# Side-chain changes in a minibinder against a Streptomycetaceae permease

The target was a permease from Streptomycetaceae, and the sequence shown may be a single domain of it.

Target sequence: MSLIEVGPGQAELVVRGPGALATSVRLFDWSRADEYESVFAVEAVADGVRARLENVTVTVWDDMSEFFDGLARDFRGWEGERVWINNHLVVTATFGSGGHVYLGWTLRSGFFPGDWKCTVTTVIEAGEGMTAVAADLREFLRQG

Starting minibinder, 76 residues: GFPDLEPPEPPGFTYQSVEKKKHFDADGDIEAYEYAFIYSKDRANVVVRTEVLDADGEIIDVQNDVMTYEEWLALQ

Here is the predicted structure of the unmutated complex.
């Protein structure tokens, strides 16, 4: 289950995998760069891996909240992989058996073969779980 | 050639042009197709939306860069 964690001074979005896997993805340090742009940091952790991006820029045209809202609305499932792409952060979503949504979070320095990348997978229950994640993301982005 | 890719239009901005570029790997084969779509609003602001496709035509990068018209001219 994912939850917004709010500490003194800032809101964060933390999406966690099953507890035994100690997997998490954290979005934090949100700020508004200008009328069109927001910036935030992303950190992905799994066994033996920790990756961090200090500055992921999203614009009003990237529709990150709408992507997650769409995943939540389609609680009965979908075929194939849905993808949200940003220069440094890619989120993939696959609907699996048992009503589980597999979110693949890829952090990367860029899109070329020589750029580093790290993918961490979180598993979210379709329906209420994805609705909570989508709502928490909208609150984190402060645009909804 | 280039795969066909229609430019999406950001709200309040008007599509102006596209710049296209091929990326080649070390063997000289196509590695990616890059499209830089240029949009403007009354010569005040410019949006450059970059979309990159792999050799199979699948999108692998999307980026939007917002700048003033003066900043955009300085990059030309």
């Amino acid at each position: 289950m994912s939850l917004i964690e709010v500490g003194p001074g800032q809101a964060e979005l933390v999406v966690r995998g099953p507890g035994a896997l100690a997997t998490s993805v954290r979005l934090f340090d949100w700020s508004r760069a200008d009328e069109y742009e927001s910036v935030f940091a992303v950190e992905a952790v799994a066994d033996g891996v920790r990756a961090r991006l200090e500055n992921v820029t999203v614009t009003v045209w990237d529709d990150m909240s709408e992507f997650f809202d769409g995943l939540a609305r389609d609680f009965r499932g979908w075929e194939g992989e849905r993808v949200w792409i940003n220069n440094h952060l890619v989120v993939t979503a696959t609907f699996g058996s048992g009503g589980h949504v597999y979110l693949g979070w890829t952090l990367r320095s860029g899109f070329f073969p020589g750029d580093w990348k790290c993918t961490v997978t979180t598993v979210i229950e379709a329906g209420e779980g994805m609705t909570a994640v989508a709502a928490d993301l909208r609150e984190f982005l402060r645009q909804g | 050639g280039f795969p066909d890719l229609e430019p999406p239009e950001p709200p309040g901005f008007t599509y102006q042009s596209v710049e296209k570029k091929k990326h080649f790997d070390a063997d000289g084969d196509i590695e990616a197709y890059e499209y830089a779509f240029i949009y403007s609003k009354d010569r005040a602001n410019v949006v450059v939306r970059t979309e990159v496709l792999d050799a199979d035509g699948e999108i692998i990068d999307v980026q939007n860069d917002v700048m003033t018209y003066e900043e955009w001219l300085a990059l030309q």

The site had exposed aromatic side chains on either side of a strand. On one side, target Trp61, in a helix, and Tyr36, in a loop, met binder Pro10, Pro11, Phe13, Val47, Asn64 and Val66. In the middle, the binder's fourth strand ran along target Ile85, Asn87 and Arg108. On the other side, a target loop presented Phe111 and Phe112 to binder Val52, Asp61 and His23. All structures and binding effects described here were predicted by computation, and none was measured in a laboratory.

## 1. Val47 to Gly and Ile59 to Val

In the starting binder, Val47 on the third strand rested against target Trp61, and Ile59, in a loop, against target Ile85. With both shortened, the variant scored below the start and could not be placed reliably on the target. Lost hydrophobic contact was a plausible cause, as was glycine's poor fit to strands.

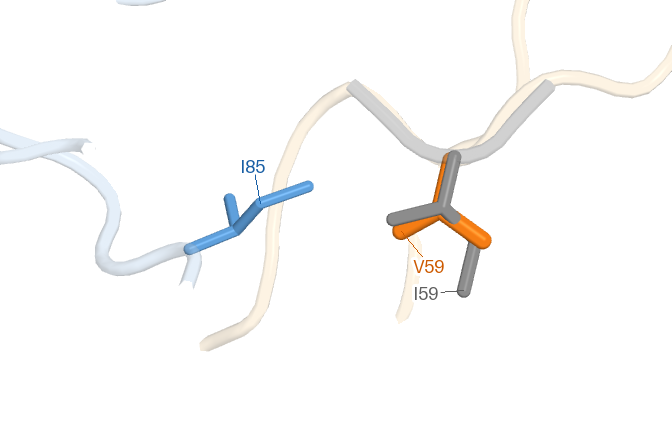
Binder Ile59 to Val beside target Ile85, with the old side chain in gray, the new one in orange and the target in blue. Dashes in these pictures mark polar contacts in a single prediction; the discussion ignores those that don't recur across predictions.

## 2. Phe13 to Asp and Glu31 to Asn

Binder Phe13, in a loop, lay against target Tyr36 and Trp61, while Glu31 on the second strand grazed target Phe112 and Pro113. This pair scored below the start, with no dependable model of the complex. Putting a carboxylate where a ring had met two aromatics was probably costly, though neither change was tested alone.

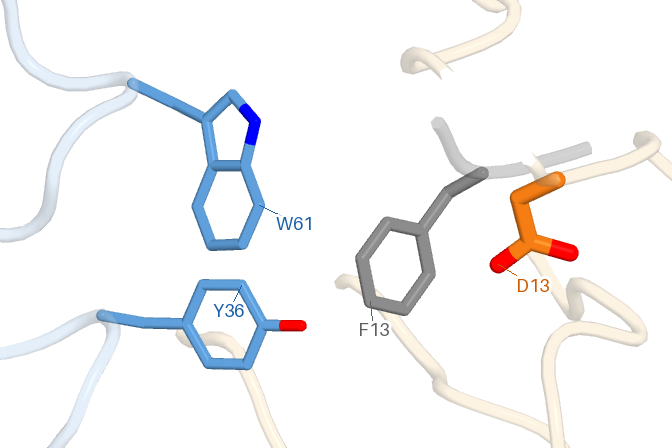
Binder Phe13 to Asp near target Tyr36 and Trp61, with the variant laid onto the earlier design's pose.

## 3. Val52 to Ala and Val66 to Met

Val52 on the binder's third strand touched target Phe111, and Val66 on the fourth touched target Tyr36, Glu37 and Trp61. The result scored below the start, and its position on the target was uncertain. Alanine may have left Phe111 less covered, or the longer methionine may have fitted poorly in valine's place.

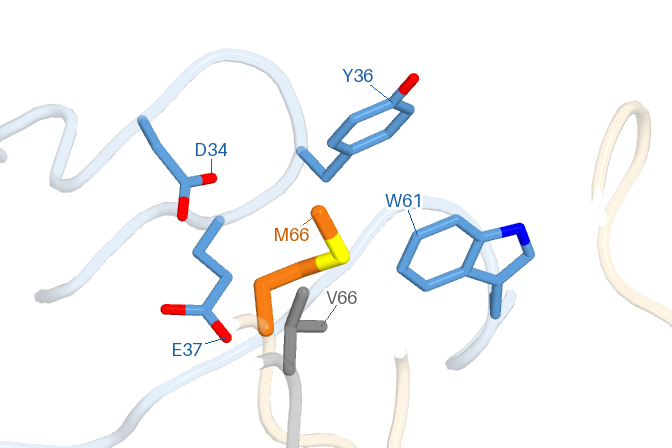
Binder Val66 to Met among target Asp34, Tyr36, Glu37 and Trp61.

## 4. Pro10 to Trp and Val47 to Ile

Binder Pro10, in a loop, and Val47 both contacted target Trp61. Enlarging them together gave a variant that scored below the start. No trustworthy bound arrangement emerged, so crowding around Trp61 remained only a guess.

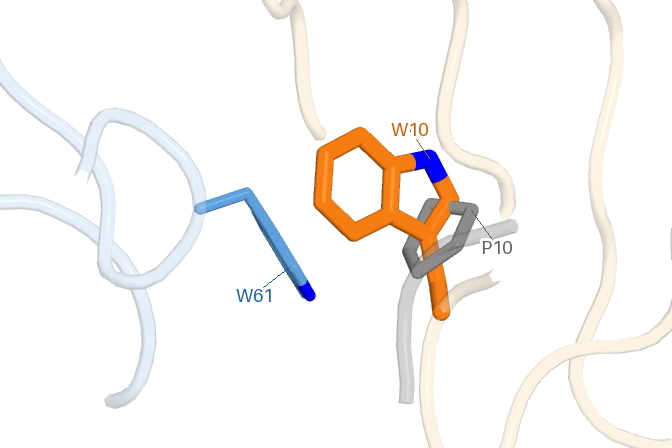
Binder Pro10 to Trp next to target Trp61.

## 5. Val52 to Ile and Asp61 to Phe

Binder Asp61 on the fourth strand formed a salt bridge with target Arg108 and, like binder Val52, leaned on target Phe111. The variant scored far below the start and had no reliable placement. Phenylalanine cannot pair with arginine's charge, which made the missing salt bridge a likely cause, although extra bulk at either position could have contributed.

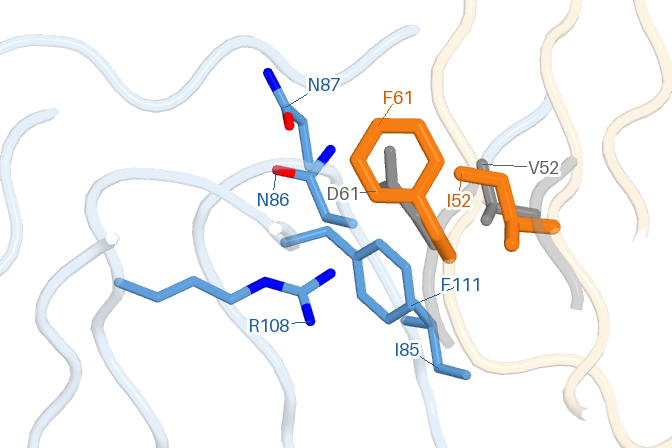
Binder Asp61 to Phe and Val52 to Ile, with target Ile85, Asn86, Asn87, Arg108 and Phe111.

## 6. Asn45 to Lys and Ile59 to Leu

Asn45 on the binder's third strand only brushed target Tyr36, and binder Ile59 sat against target Ile85. The variant scored above the start and became the running best, carrying both changes forward.

Lys45 reached target Asp34 to form a salt bridge, Leu59 kept the Ile85 contact, and binder Asn64 gained a hydrogen bond to target Thr59. The new polar contacts may have improved predicted binding, but the two changes could not be credited separately.

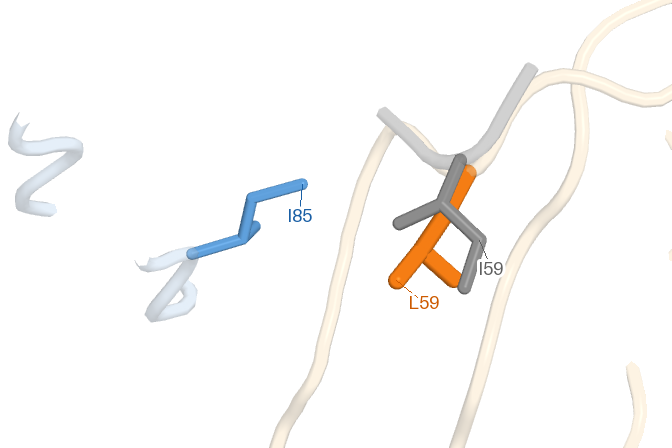
Binder Ile59 to Leu beside target Ile85.

## 7. Glu31 to Leu

In the running best, binder Glu31 made only glancing contact with target Pro113. This single change scored above that design and was kept in the new running best. Leu31 settled against both Phe112 and Pro113 of the target. Their nonpolar rings offer a carboxylate no charged partner, so a hydrocarbon side chain probably suited them better.

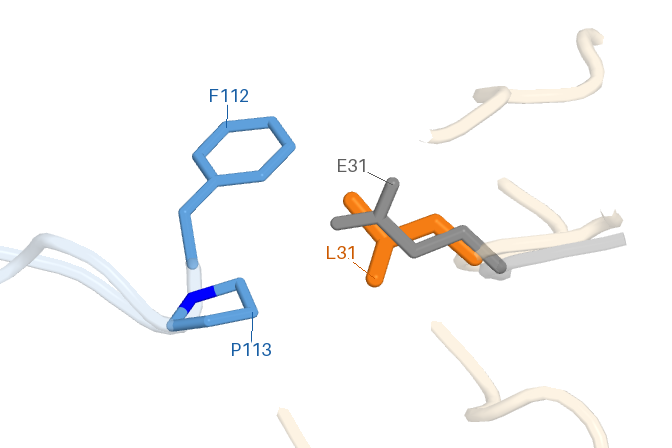
Binder Glu31 to Leu at target Phe112 and Pro113.

## 8. Leu31 to Glu and Val47 to Leu

Binder Leu31 covered target Phe112 and Pro113, and binder Val47 met target Trp61. Together the changes scored below the running best. Glu31 touched Pro113 but not Phe112, while Leu47 still reached Trp61. Undoing the previous gain at position 31 was the simplest explanation.

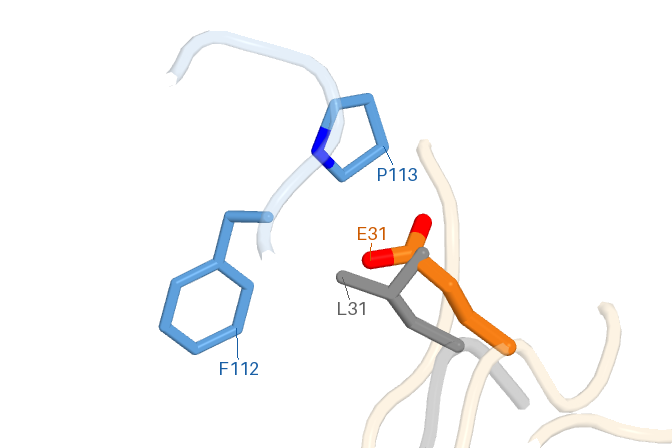
Binder Leu31 to Glu at target Phe112 and Pro113.

## 9. Val47 to Asn and Leu59 to Phe

The binder's Val47 and Leu59 made nonpolar contacts with target Trp61 and Ile85, respectively. The variant scored far below the running best.

Asn47 remained against Trp61, but Phe59 hardly reached Ile85. Binder Val62 also lost its Ile85 contact, while the backbone of binder Val66 gained a hydrogen bond to target Glu37. A polar amide may have been a poor substitute for valine beside the tryptophan ring, though its effect was not isolated.

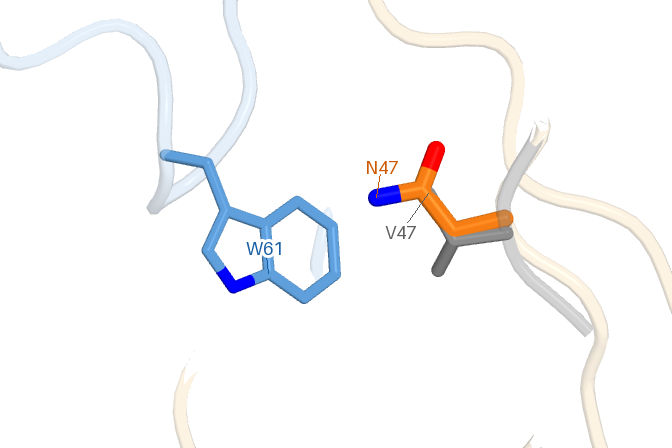
Binder Val47 to Asn next to target Trp61.

## 10. Val47 to Ala and Leu59 to Ala

The same binder residues, facing target Trp61 and Ile85, were each trimmed to a methyl group. This variant also scored far below the running best.

Ala47 still touched Trp61, whereas Ala59 scarcely met Ile85. Binder Asn64 lost its hydrogen bond to target Thr59. Target Glu37 gained a hydrogen bond with the backbone of binder Val66, but also lay near the like charge of binder Asp65. Thinner packing and charge repulsion could both have contributed.

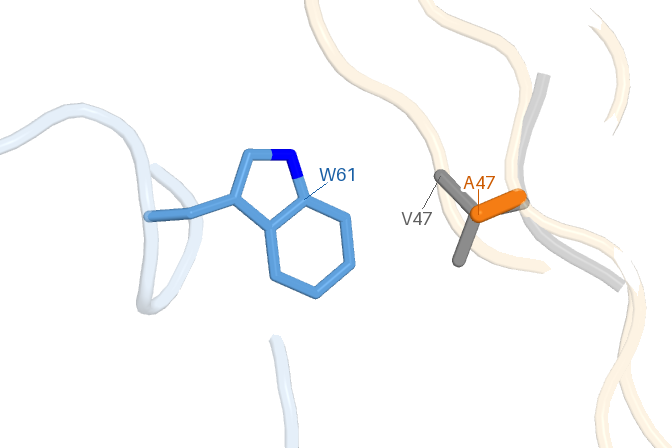
Binder Val47 to Ala next to target Trp61.

## 11. Lys45 to Met and Val47 to Ile

Despite its earlier salt bridge, binder Lys45 had no consistent target partner in the running best, while binder Val47 lay on target Trp61. The pair scored below the running best. Met45 met target Tyr36 and Ile47 stayed on Trp61, so the contacts did not explain the drop. Ile47 had also appeared in variant 4, again alongside another change.

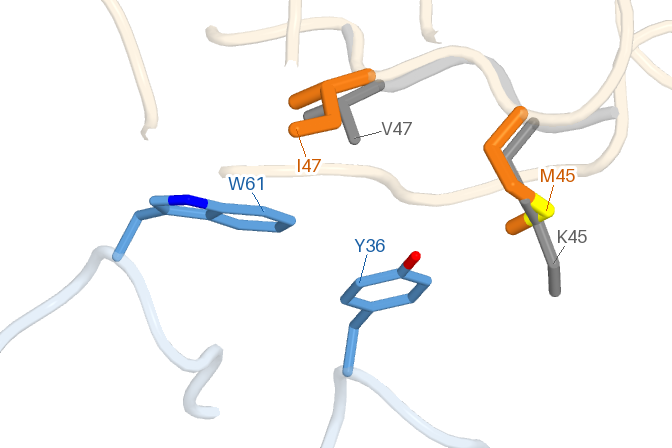
Binder Val47 to Ile and Lys45 to Met, with target Tyr36 and Trp61.

## 12. Pro11 to Gln and Arg49 to Ile

Binder Pro11, in a loop, rested on target Trp61, and Arg49 on the binder's third strand hydrogen-bonded to that tryptophan's backbone. The variant scored about level with the running best and was not kept.

Gln11 only skimmed Trp61, while Ile49 packed against it. Binder Lys45 paired with target Asp34, and binder Asp61 gained a hydrogen bond to target Asn87. Binder Asn64 exchanged its hydrogen bonds to target Thr59 and Asp62 for bonding to Trp61. The gains and losses apparently offset each other.

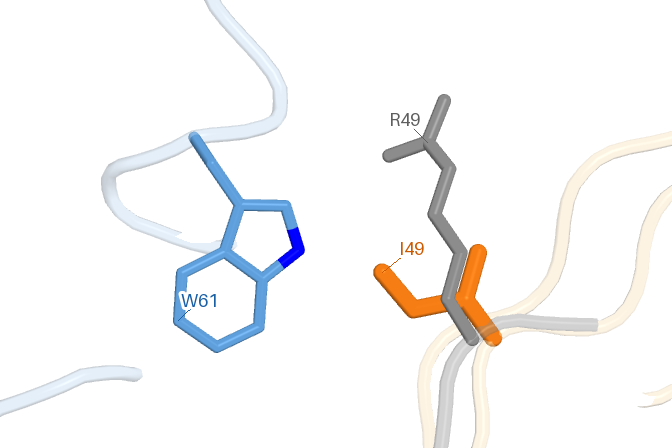
Binder Arg49 to Ile next to target Trp61.

## 13. Pro10 to Met and Val47 to Leu

Binder Pro10 and Val47, both against target Trp61, received longer nonpolar side chains. The score was essentially unchanged, and the running best stood. Both new residues contacted Trp61, while binder Val66 lost touch with target Glu37. This patch seemed to tolerate some variation in aliphatic shape.

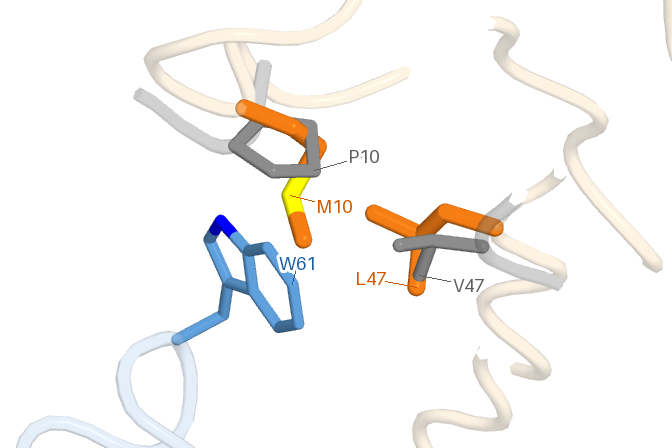
Binder Pro10 to Met and Val47 to Leu around target Trp61.

## 14. Asp61 to Val and Val66 to Arg

Binder Asp61 paired with target Arg108 and touched target Asn87 and Phe111, while binder Val66 sat among target Tyr36, Glu37 and Trp61. Replacing both sent the score far below the running best and left the complex poorly defined. As in variant 5, a large drop accompanied removal of the aspartate, suggesting that its salt bridge mattered. A bulky, charged Arg66 might also have disturbed the aromatic patch.

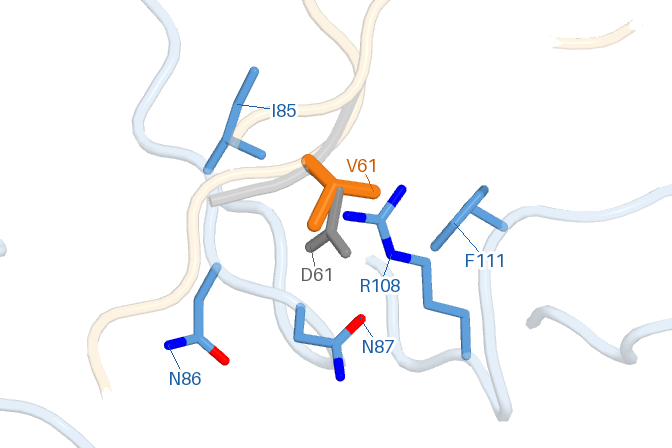
Binder Asp61 to Val, with target Ile85, Asn86, Asn87, Arg108 and Phe111.

## 15. Phe13 to Tyr and Lys45 to Tyr

Binder Phe13 spanned target Tyr36 and Trp61, and binder Lys45 lacked a stable contact. With two tyrosines, the variant scored far below the running best. Tyr13 kept only Trp61, Tyr45 took up contact with Tyr36, and binder Asn64 lost its hydrogen bond to target Thr59. The new rings may have competed for room beside Tyr36.

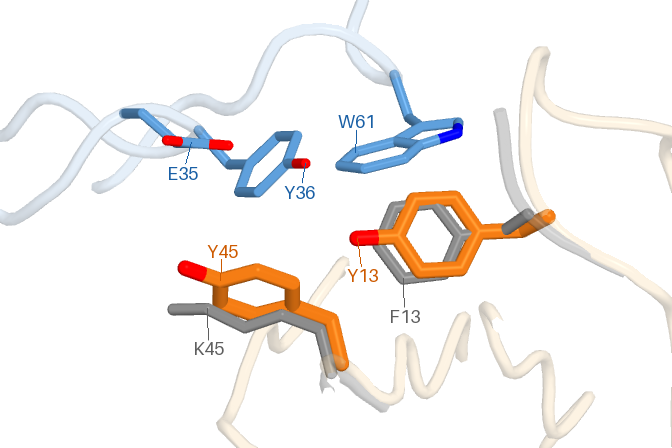
Binder Phe13 to Tyr and Lys45 to Tyr, with target Glu35, Tyr36 and Trp61.

## 16. Leu59 to Tyr

Binder Leu59, which lay against target Ile85, was changed alone. The variant scored on a par with the running best, and leucine was retained. Tyr59 made little contact with Ile85, binder Val62 lost Ile85, and binder Asn64 no longer hydrogen-bonded to target Thr59. Since these losses had little effect here, position 47 became the likelier source of the large drops in variants 9 and 10.

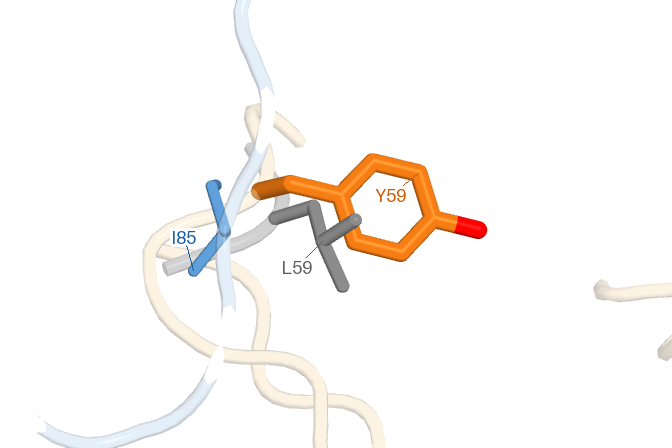
Binder Leu59 to Tyr beside target Ile85.

## 17. Pro10 to Ala and Val47 to Leu

Of these two binder neighbours of target Trp61, the first became smaller and the second larger. The variant roughly matched the running best and was not carried forward. Ala10 only grazed Trp61, Leu47 maintained contact, and binder Val66 again parted from target Glu37. Proline therefore looked dispensable at position 10, at least alongside Leu47.

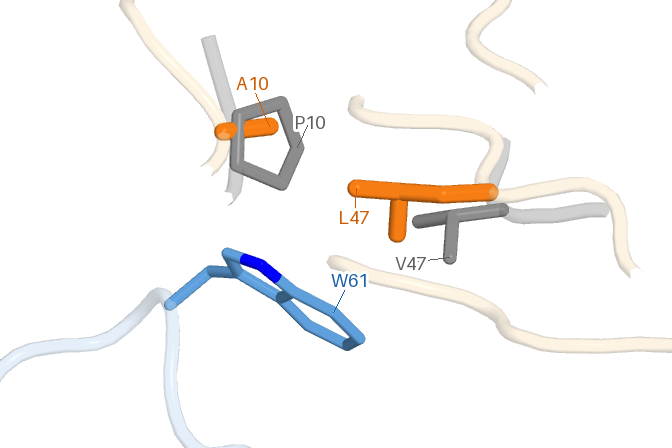
Binder Val47 to Leu and Pro10 to Ala around target Trp61.

## 18. Pro10 to Val and Pro11 to Met

These adjacent prolines in the binder loop both touched target Trp61. The variant scored above the running best and replaced it. Val10 preserved the packing, and the backbone of Met11 formed a hydrogen bond with Trp61. Replacing proline frees a backbone NH and loosens the chain's geometry, which may have allowed that bond, though neither change was tested alone.

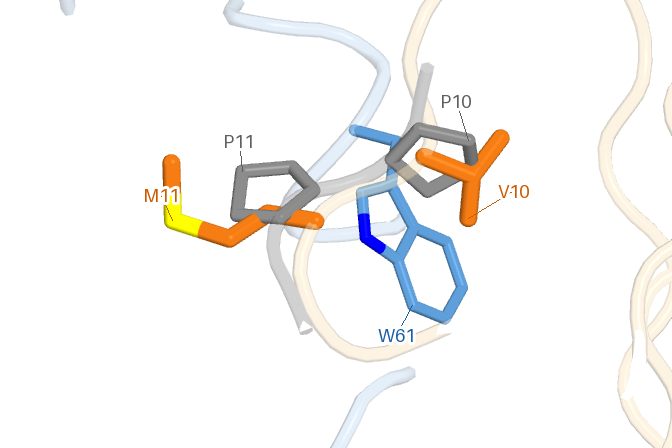
Binder Pro10 to Val and Pro11 to Met around target Trp61.

## The resulting design

Variant 18 was the overall best and scored far above the start. It carried Pro10 to Val, Pro11 to Met, Glu31 to Leu, Asn45 to Lys and Ile59 to Leu, and its interface was predicted with confidence.

Final sequence: GFPDLEPPEVMGFTYQSVEKKKHFDADGDILAYEYAFIYSKDRAKVVVRTEVLDADGELIDVQNDVMTYEEWLALQ

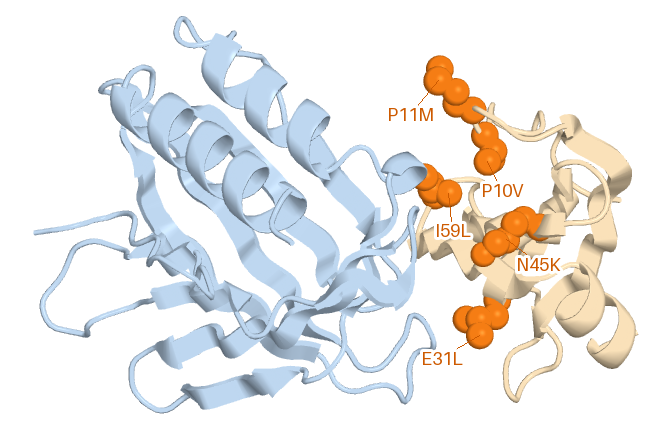
The whole final complex, with the target in pale blue, the binder in pale orange and side chains that differ from the start as orange spheres.

## What this target wants from a binder

The predictions favored a largely nonpolar surround for target Trp61 and Tyr36, built from binder Val10, Phe13, Val47 and Val66. Hydrogen bonds supplemented it, from binder Lys41 to Tyr36, from binder Arg49 to the Trp61 backbone, and between the binder's Met11 backbone and Trp61. Binder position 47 suited valine or leucine, whereas variants with Gly, Ala, Asn or Ile there scored lower. So did those with Trp10, Asp13, Tyr13, Met45, Tyr45, Met66 or Arg66, although all of these cautions came from paired changes.

In the middle, the favored designs kept the binder's fourth strand intact. The backbones of binder Ile60 and Val62 hydrogen-bonded to target Arg108 and Asn87, respectively. Binder Gln63 also bonded to Asn87, and binder Asn64 to target Thr59 and Asp62. An acidic side chain at binder position 61, opposite Arg108, appeared especially worth keeping, since both variants that made it nonpolar fell far behind. Binder position 59 was more forgiving, accepting leucine or tyrosine near target Ile85.

At the target loop from Phe111 to Pro113, the predictions favored nonpolar cover, with binder Val52 on Phe111 and binder Leu31 joining His23 at Phe112. The preference for leucine over glutamate at position 31 was the best-supported lesson, because it was the only gain traced to a single change.